# Designing a minibinder against the LexA repressor

The surface in question on the LexA repressor of *Shewanella denitrificans* is the edge of a beta sheet, flanked by hydrophobic side chains and a rim of mostly positive charges. A 67-residue minibinder covered it by laying its third strand along that edge, with its fourth strand over the neighboring hydrophobic patch. All structures and binding outcomes here are computational estimates, and none was measured.

Target sequence: MRPLTPRQTEILELIKRNIADTGMPPTRAEIATRLGFKSANAAEEHLKALAKKGCIEIMPGTSRGIRLTQEDAEVELGLPLIGQVAAGEPILAQEHVEQYFQVDPHMFKPAANFLLRVRGDSMKNIGILEGDLLAVHKMQEAKNGQVVVARVEDDVTVKRFEKKGNVIYLHAENEDYAPIKVDLTCQSLTIEGLAVGVIRNGAWL

Starting binder: RESVSQEQDGNSIRVRYRYDEFTISFFFQDIDDFEDGEERVHDVRLPLGRDGEYVYLEIEFTIRRRR

In silico complex, binder last:
Amino acid sequence: MRPLTPRQTEILELIKRNIADTGMPPTRAEIATRLGFKSANAAEEHLKALAKKGCIEIMPGTSRGIRLTQEDAEVELGLPLIGQVAAGEPILAQEHVEQYFQVDPHMFKPAANFLLRVRGDSMKNIGILEGDLLAVHKMQEAKNGQVVVARVEDDVTVKRFEKKGNVIYLHAENEDYAPIKVDLTCQSLTIEGLAVGVIRNGAWL
Amino acid sequence: RESVSQEQDGNSIRVRYRYDEFTISFFFQDIDDFEDGEERVHDVRLPLGRDGEYVYLEIEFTIRRRR
């Protein structure tokens, strides 16, 4: 892993996010505005450092000429595998990351933000099996019928979401399991994300 | 041995690609904006291997909403 300064990491993350969200890289002025640089020129010095480190390419003659290198995206942006999640902490807190997998998040739609290892077989009827890596797009709201990662009283689970008024039912895709009922008037539930795929037996990644 | 399957489940489509023991599945869980019969192509490129050498697996499939 190439060492980046915290500021360079912020810039690289912004570039990646902008491309993912809009299909285009940000301009130097947009970077300066978003990250609080005094000018586009101040941002340019950091961009040159990123290019020197091989994280980006800068194409002359265009305001949107910043490009990610193929190899840097594969090395720098692997998906974090989230292990044990501490009570009350965000799921993506750094201390929860067990390792990174070199997986292009954009091969999933919407793009994946993290991976979870599947424990148990409650979702086996839709092909989510024990030991799979579940790819998850970070999301805070769900539509009925979506398979989501939810946190109920600090327990993280994968289920099919259904909301009826103030009650949420988290359905298994396995006839051996009853739905988890969450009454929002007296219990807490957080949607951590949308399931966007699984990877099985991809140890070489 | 290579196989591809697609299933529609309400407002979701699942595509499973299998090659020997390797499986990757894609869940498209918001197809409300698909028109009936609309097709969308999905391309992925997956590096297989490490040690500075990559063999790339390219997977292309068409997602099709059914009535």

A script chose the substitutions, all in the binder. Each mutant was built from and compared with the current lead, the best design up to that point.

## Val44 to Ala, Leu46 to Phe, Gly49 to Pro

This mutant came out ahead in the prediction and became the current lead. On the fourth strand, Leu46 had reached only LexA's Met107, whereas Phe46 also met Ile199 and Trp204. Ala44 stayed against the target's Met107, and Pro49 settled onto Trp204, which glycine had only grazed. Fuller hydrophobic coverage probably helped, though no single substitution can take the credit.

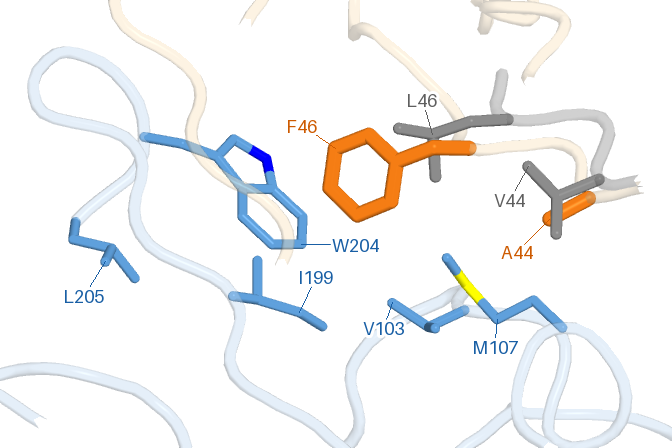
Leu46 to Phe and Val44 to Ala, with old side chains gray, new ones orange, and target residues including Met107, Ile199 and Trp204 blue. Here and below, any dashes link polar atoms that lie close in one sampled model; the description keeps to bonds found in a majority of the models.

## Gln29 to Leu

Predicted affinity was far lower. From the loop after the third strand, Gln29 had hydrogen-bonded to the backbone of LexA's Val147 and Ala195. Leucine's side chain cannot do that, which may explain why the binder adopted another pose, with Leu29 against the target's Ile128 and Ala195 through Gly197.

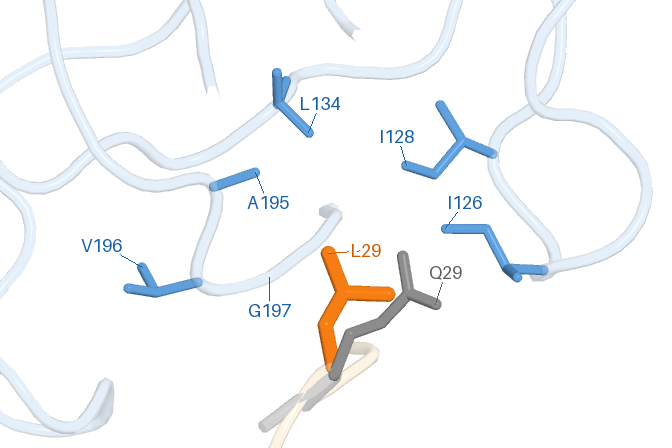
Gln29 to Leu near target Ile128 and Ala195 through Gly197, with the old binder overlaid on the new pose.

## Phe22 to Leu, Ser25 to Pro

The pair was computed to be highly unfavorable, and no reliable pose emerged. Phe22 had rested on LexA's Asn201, while Ser25 had bonded backbone to backbone with Val198. Proline lacks an amide hydrogen and fits strands poorly, making it the likelier cause.

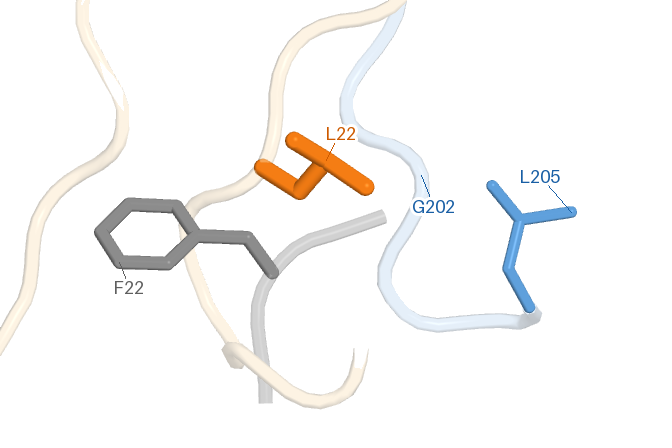
Phe22 to Leu near target Gly202 and Leu205, with the old binder overlaid on the new pose.

## Thr23 to Glu

The prediction hardly moved, so the current lead stayed. Glu23 kept threonine's backbone bond to LexA's Arg200 and added a salt bridge with it. That charge pair perhaps earned little more than it cost to displace water.

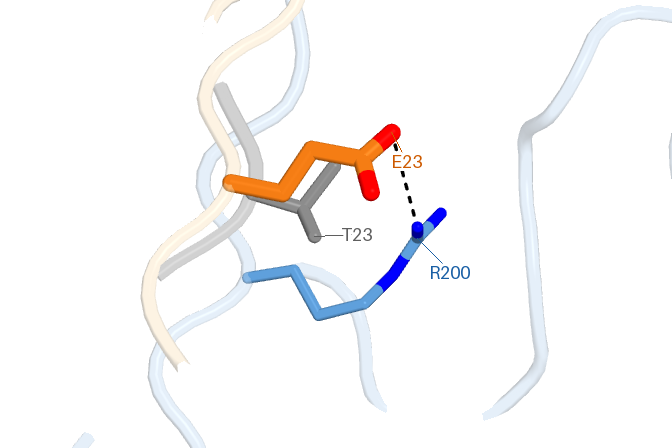
Thr23 to Glu beside target Arg200.

## Phe26 to Tyr, Gln29 to Ala, Tyr54 to Leu

Together these were expected to hurt badly. Tyr26 still lay against LexA's Met107 and Phe108, and Leu54 reached Gln102, but Ala29 lost glutamine's hydrogen bonds and the pose shifted. Position 29 is again a suspect, although it did not change alone.

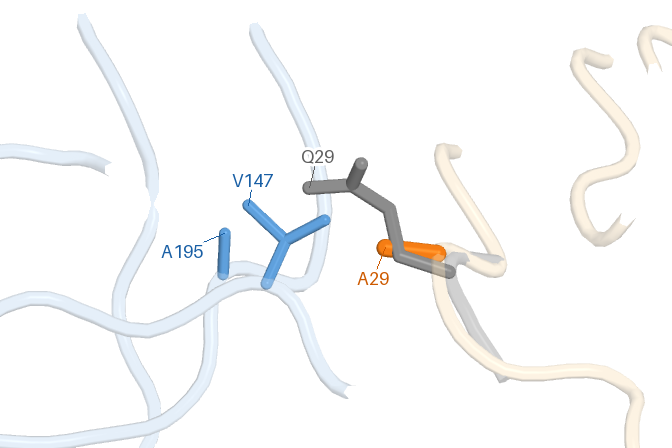
Gln29 to Ala near target Val147 and Ala195, with the old binder overlaid on the new pose.

## Phe22 to Ser, His42 to Trp

This mutant fell far behind in the prediction and could not be placed with confidence. His42 had hydrogen-bonded to the backbone of LexA's Met107 and leaned on Lys109. Tryptophan may be too bulky there, or serine too small and polar at position 22.

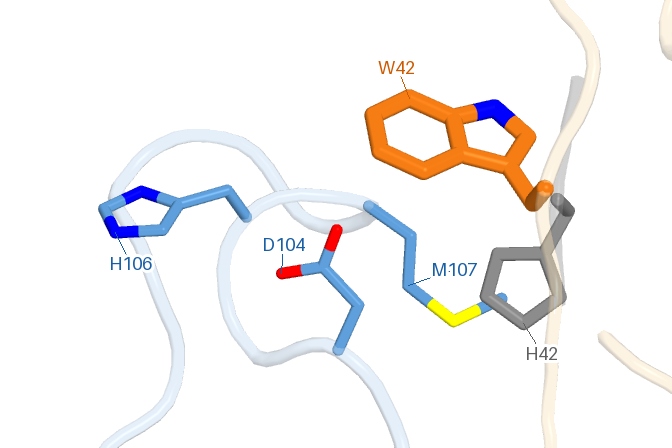
His42 to Trp near target Asp104, His106 and Met107, with the old binder overlaid on the new pose.

## Phe22 to Leu, Gln29 to Asn, Phe61 to Ile

Predicted affinity was slightly lower. Leu22 preserved the contact with LexA's Asn201, and position 61 stayed off the interface. Asn29 touched the target's Leu194 but made none of glutamine's hydrogen bonds. Its shorter amide may be a tolerable stand-in that lacks the reach.

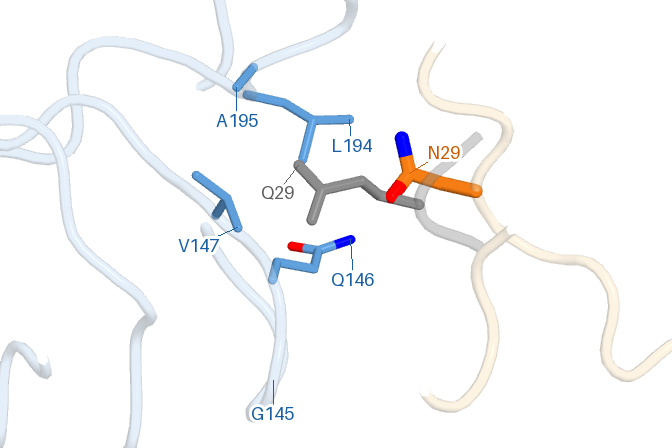
Gln29 to Asn beside target Gln146, Val147, Leu194 and Ala195.

## Phe22 to Leu

Alone, this substitution was computed to be favorable, and it was carried forward. Both side chains rested on LexA's Asn201, so the contacts do not explain the gain. The result does suggest that the earlier mutants containing Leu22 suffered from their other substitutions.

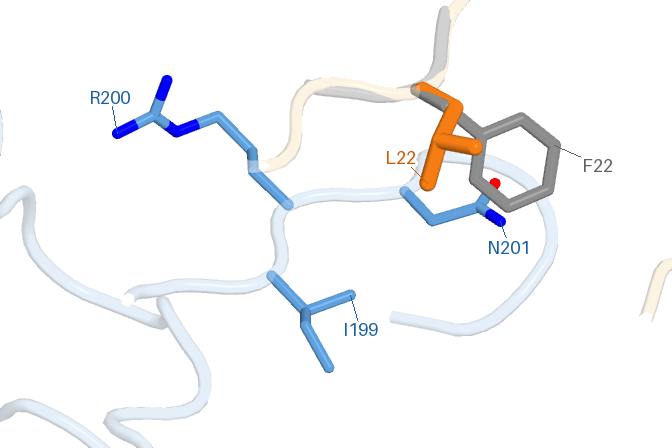
Phe22 to Leu beside target Ile199, Arg200 and Asn201.

## Thr23 to Leu, Ala44 to Leu, Arg45 to Lys

The combination was predicted to be very harmful. Leu23 added contact with LexA's Arg200, Leu44 remained on Met107, and position 45 lost a marginal touch. Elsewhere, Phe46 left the target's Ile199, and Gln29 lost its bond to the target's Gln146. The larger residue at 44 may have crowded the patch.

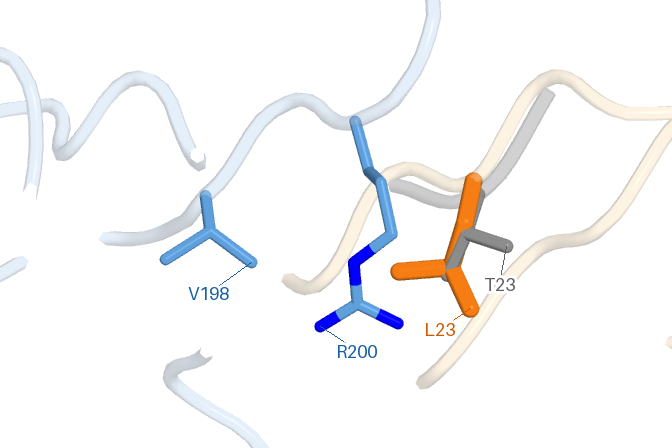
Thr23 to Leu beside target Val198 and Arg200.

## Glu21 to Asn, Ser25 to Tyr

These were expected to help slightly, and both joined the current lead. Where Glu21 had only skimmed LexA, Asn21 formed a backbone hydrogen bond with Gly202. Tyr25 kept serine's backbone pairing and also covered the target's Gly127 and Val198. Either could account for the small gain.

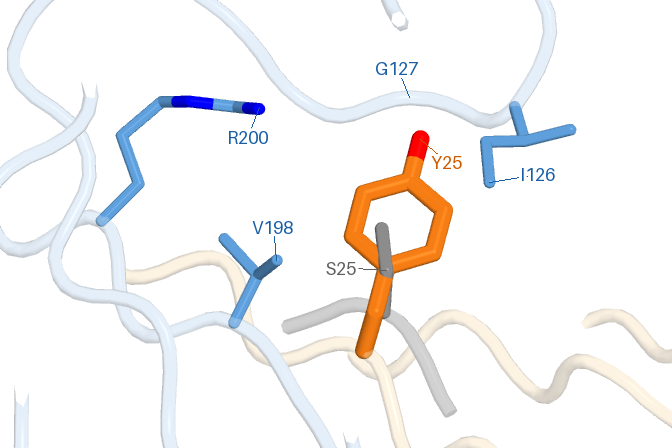
Ser25 to Tyr beside target Gly127 and Val198.

## Asp9 to Trp

Predicted affinity dropped. On the first strand, Asp9 had formed a salt bridge with LexA's Arg160, whereas tryptophan merely brushed Ile126, Gly145 and Val147. The binder's Asn21 also lost its backbone bond. A large, poorly buried ring probably does not suit this charged rim.

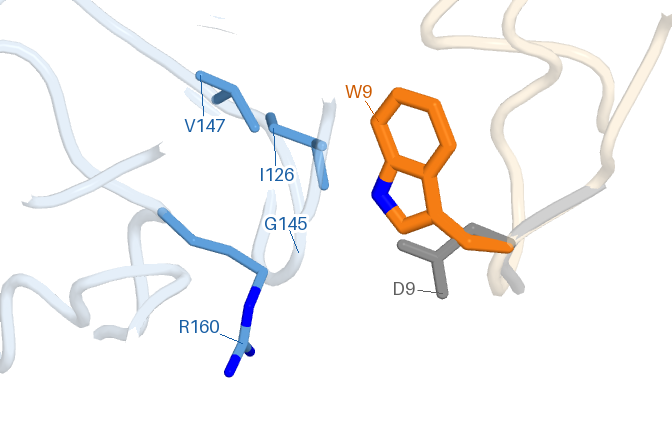
Asp9 to Trp near target Ile126, Gly145, Val147 and Arg160.

## Leu22 to Phe, Ala44 to Gly, Phe46 to Leu

This set was computed to be strongly unfavorable. Leu46 gave up LexA's Ile199 and Trp204, and Gly44 scarcely reached Met107. Phe22 picked up the two abandoned residues, apparently without compensating. Glycine may also have loosened the fourth strand.

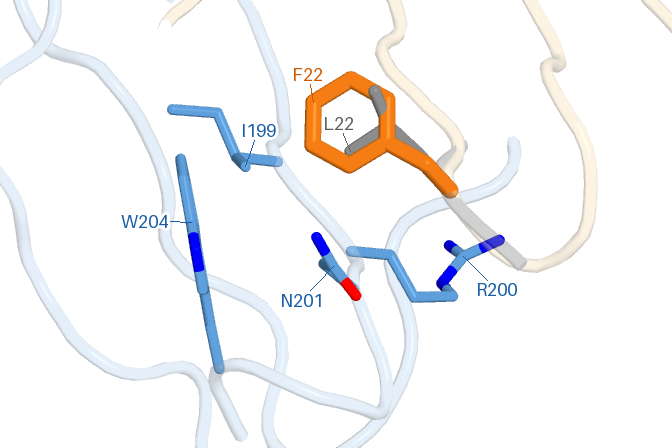
Leu22 to Phe beside target Ile199, Asn201 and Trp204.

## Asn21 to Gly, Thr23 to Ile, Phe27 to Pro

The prediction put this mutant far behind, with no dependable pose. All three original residues had paired with LexA's backbone, and Phe27 had also covered the target's Ile128 and Ala195 through Val198. Proline is the likeliest cause, since it removes both the aromatic ring and a backbone donor.

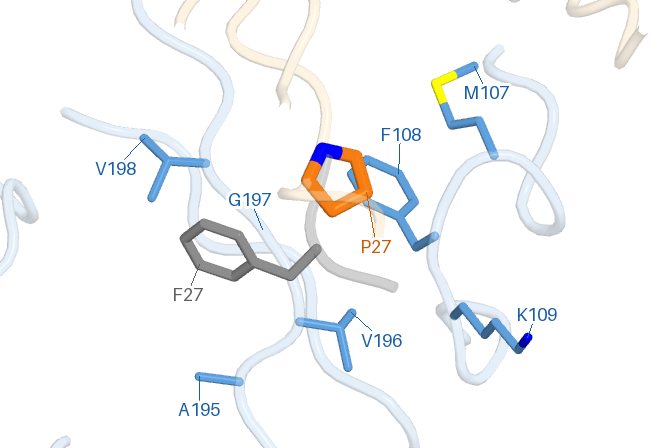
Phe27 to Pro with target Met107 through Lys109 and Ala195 through Val198.

## Thr23 to Asp, Phe28 to Tyr, Tyr56 to Lys

These substitutions were predicted to be harmful. Asp23 gained a salt bridge with LexA's Arg200, Tyr28 pressed more firmly on Lys109, and position 56 stayed clear. However, Asn21 lost its backbone bond and Ile24 left the target's Phe108, losses that may have outweighed the new charge pair.

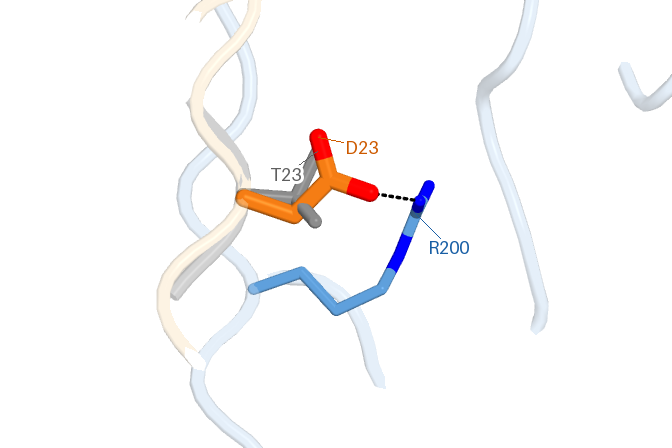
Thr23 to Asp beside target Arg200.

## Arg14 to Thr, Tyr25 to Ser

The pair was predicted to be harmless but no better, and was not kept. Thr14 lost arginine's contact with LexA's Ile126, Ser25 retained only the backbone bond to Val198, and Asp9's salt bridge disappeared. This suggests that backbone pairing matters more at position 25 than the ring does.

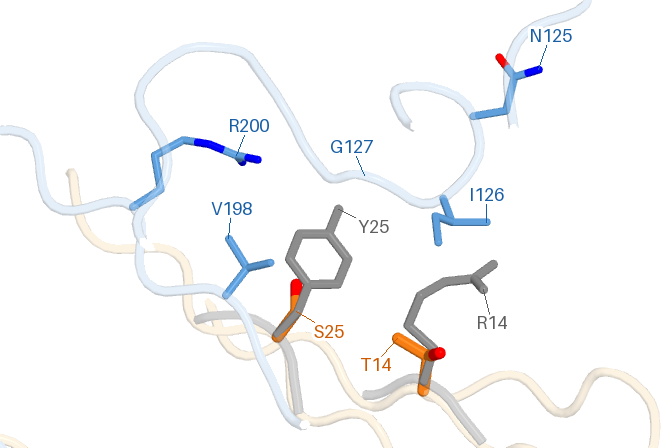
Tyr25 to Ser and Arg14 to Thr near target Ile126, Gly127 and Val198.

## Thr23 to Leu, Tyr25 to Ile, Ala44 to Leu

This mutant came out behind in the prediction. Ile25 matched tyrosine's contacts, and the leucines again met LexA's Arg200 and Met107. Yet binder residues 21, 22 and 24 lost interactions with the target's Gly202, Asn201 and Phe108, respectively. Leu23 and Leu44 had now shared two setbacks, so either might be responsible.

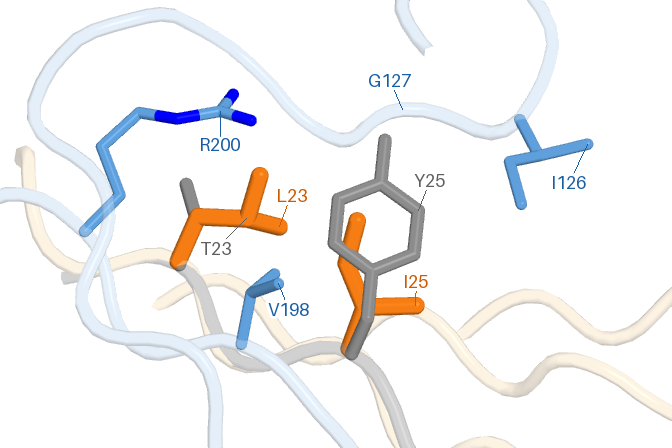
Tyr25 to Ile and Thr23 to Leu near target Gly127, Val198 and Arg200.

## Asp9 to Glu, Arg14 to Thr, Asp20 to Glu

Predicted affinity was essentially unchanged, and the current lead stood. Glu9 lacked the salt bridge to LexA's Arg160, Thr14 let go of Ile126, and position 20 made no lasting contact. Those rim interactions therefore looked dispensable.

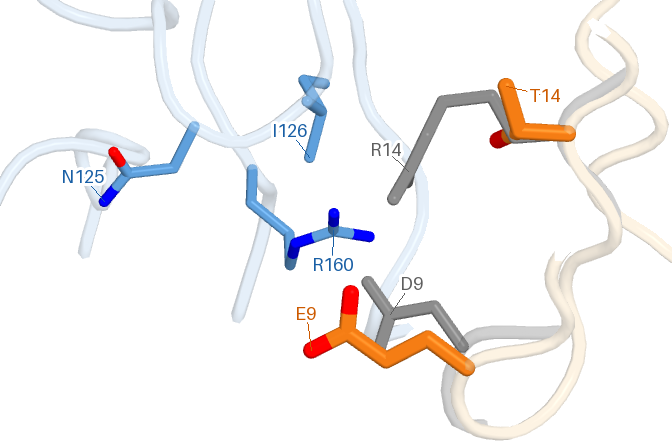
Asp9 to Glu and Arg14 to Thr near target Asn125, Ile126 and Arg160.

## The final design and what LexA wants

The best design carried Glu21 to Asn, Phe22 to Leu, Ser25 to Tyr, Val44 to Ala, Leu46 to Phe and Gly49 to Pro. It came out far ahead of the starting binder in the prediction, with a confidently modelled interface.

Final binder: RESVSQEQDGNSIRVRYRYDNLTIYFFFQDIDDFEDGEERVHDARFPLPRDGEYVYLEIEFTIRRRR

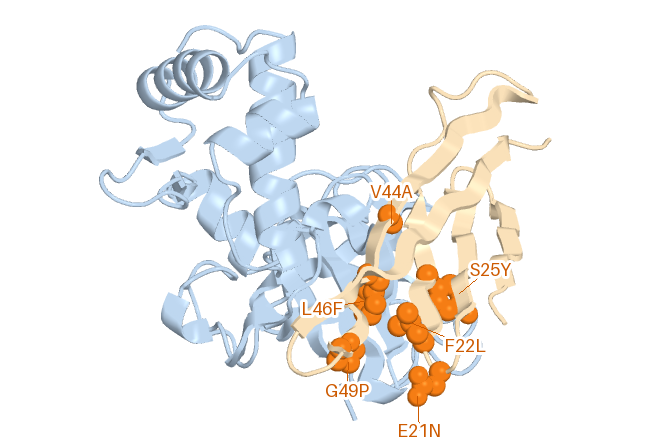
The final complex, with the target pale blue, the binder pale orange, and side chains that differ from the start as orange spheres.

The predictions favor a binder that extends LexA's sheet, with positions 23, 25 and 27 bonding to the backbone of the target's Arg200, Val198 and Val196. Position 25 accepted serine or tyrosine, while phenylalanine at 27 supplied broad hydrophobic contact. Leucine was preferred to phenylalanine at 22. Glutamine fared best at 29, probably because its amide reaches the target's backbone.

Over LexA's Met107, Phe108, Ile199 and Trp204, the favored arrangement was hydrophobic: the binder's Ile24 and Phe26, a small alanine at 44 and an aromatic ring at 46, with His42 hydrogen-bonding alongside. The predictions argue against replacing Gln29 or putting tryptophan at 9 and, from combined substitutions, against proline in the pairing strand and leucine or glycine at 44. Salt bridges to the target's Arg160 and Arg200 appeared to offer little, so the predictions favor protecting backbone pairing and hydrophobic fit ahead of adding charge pairs.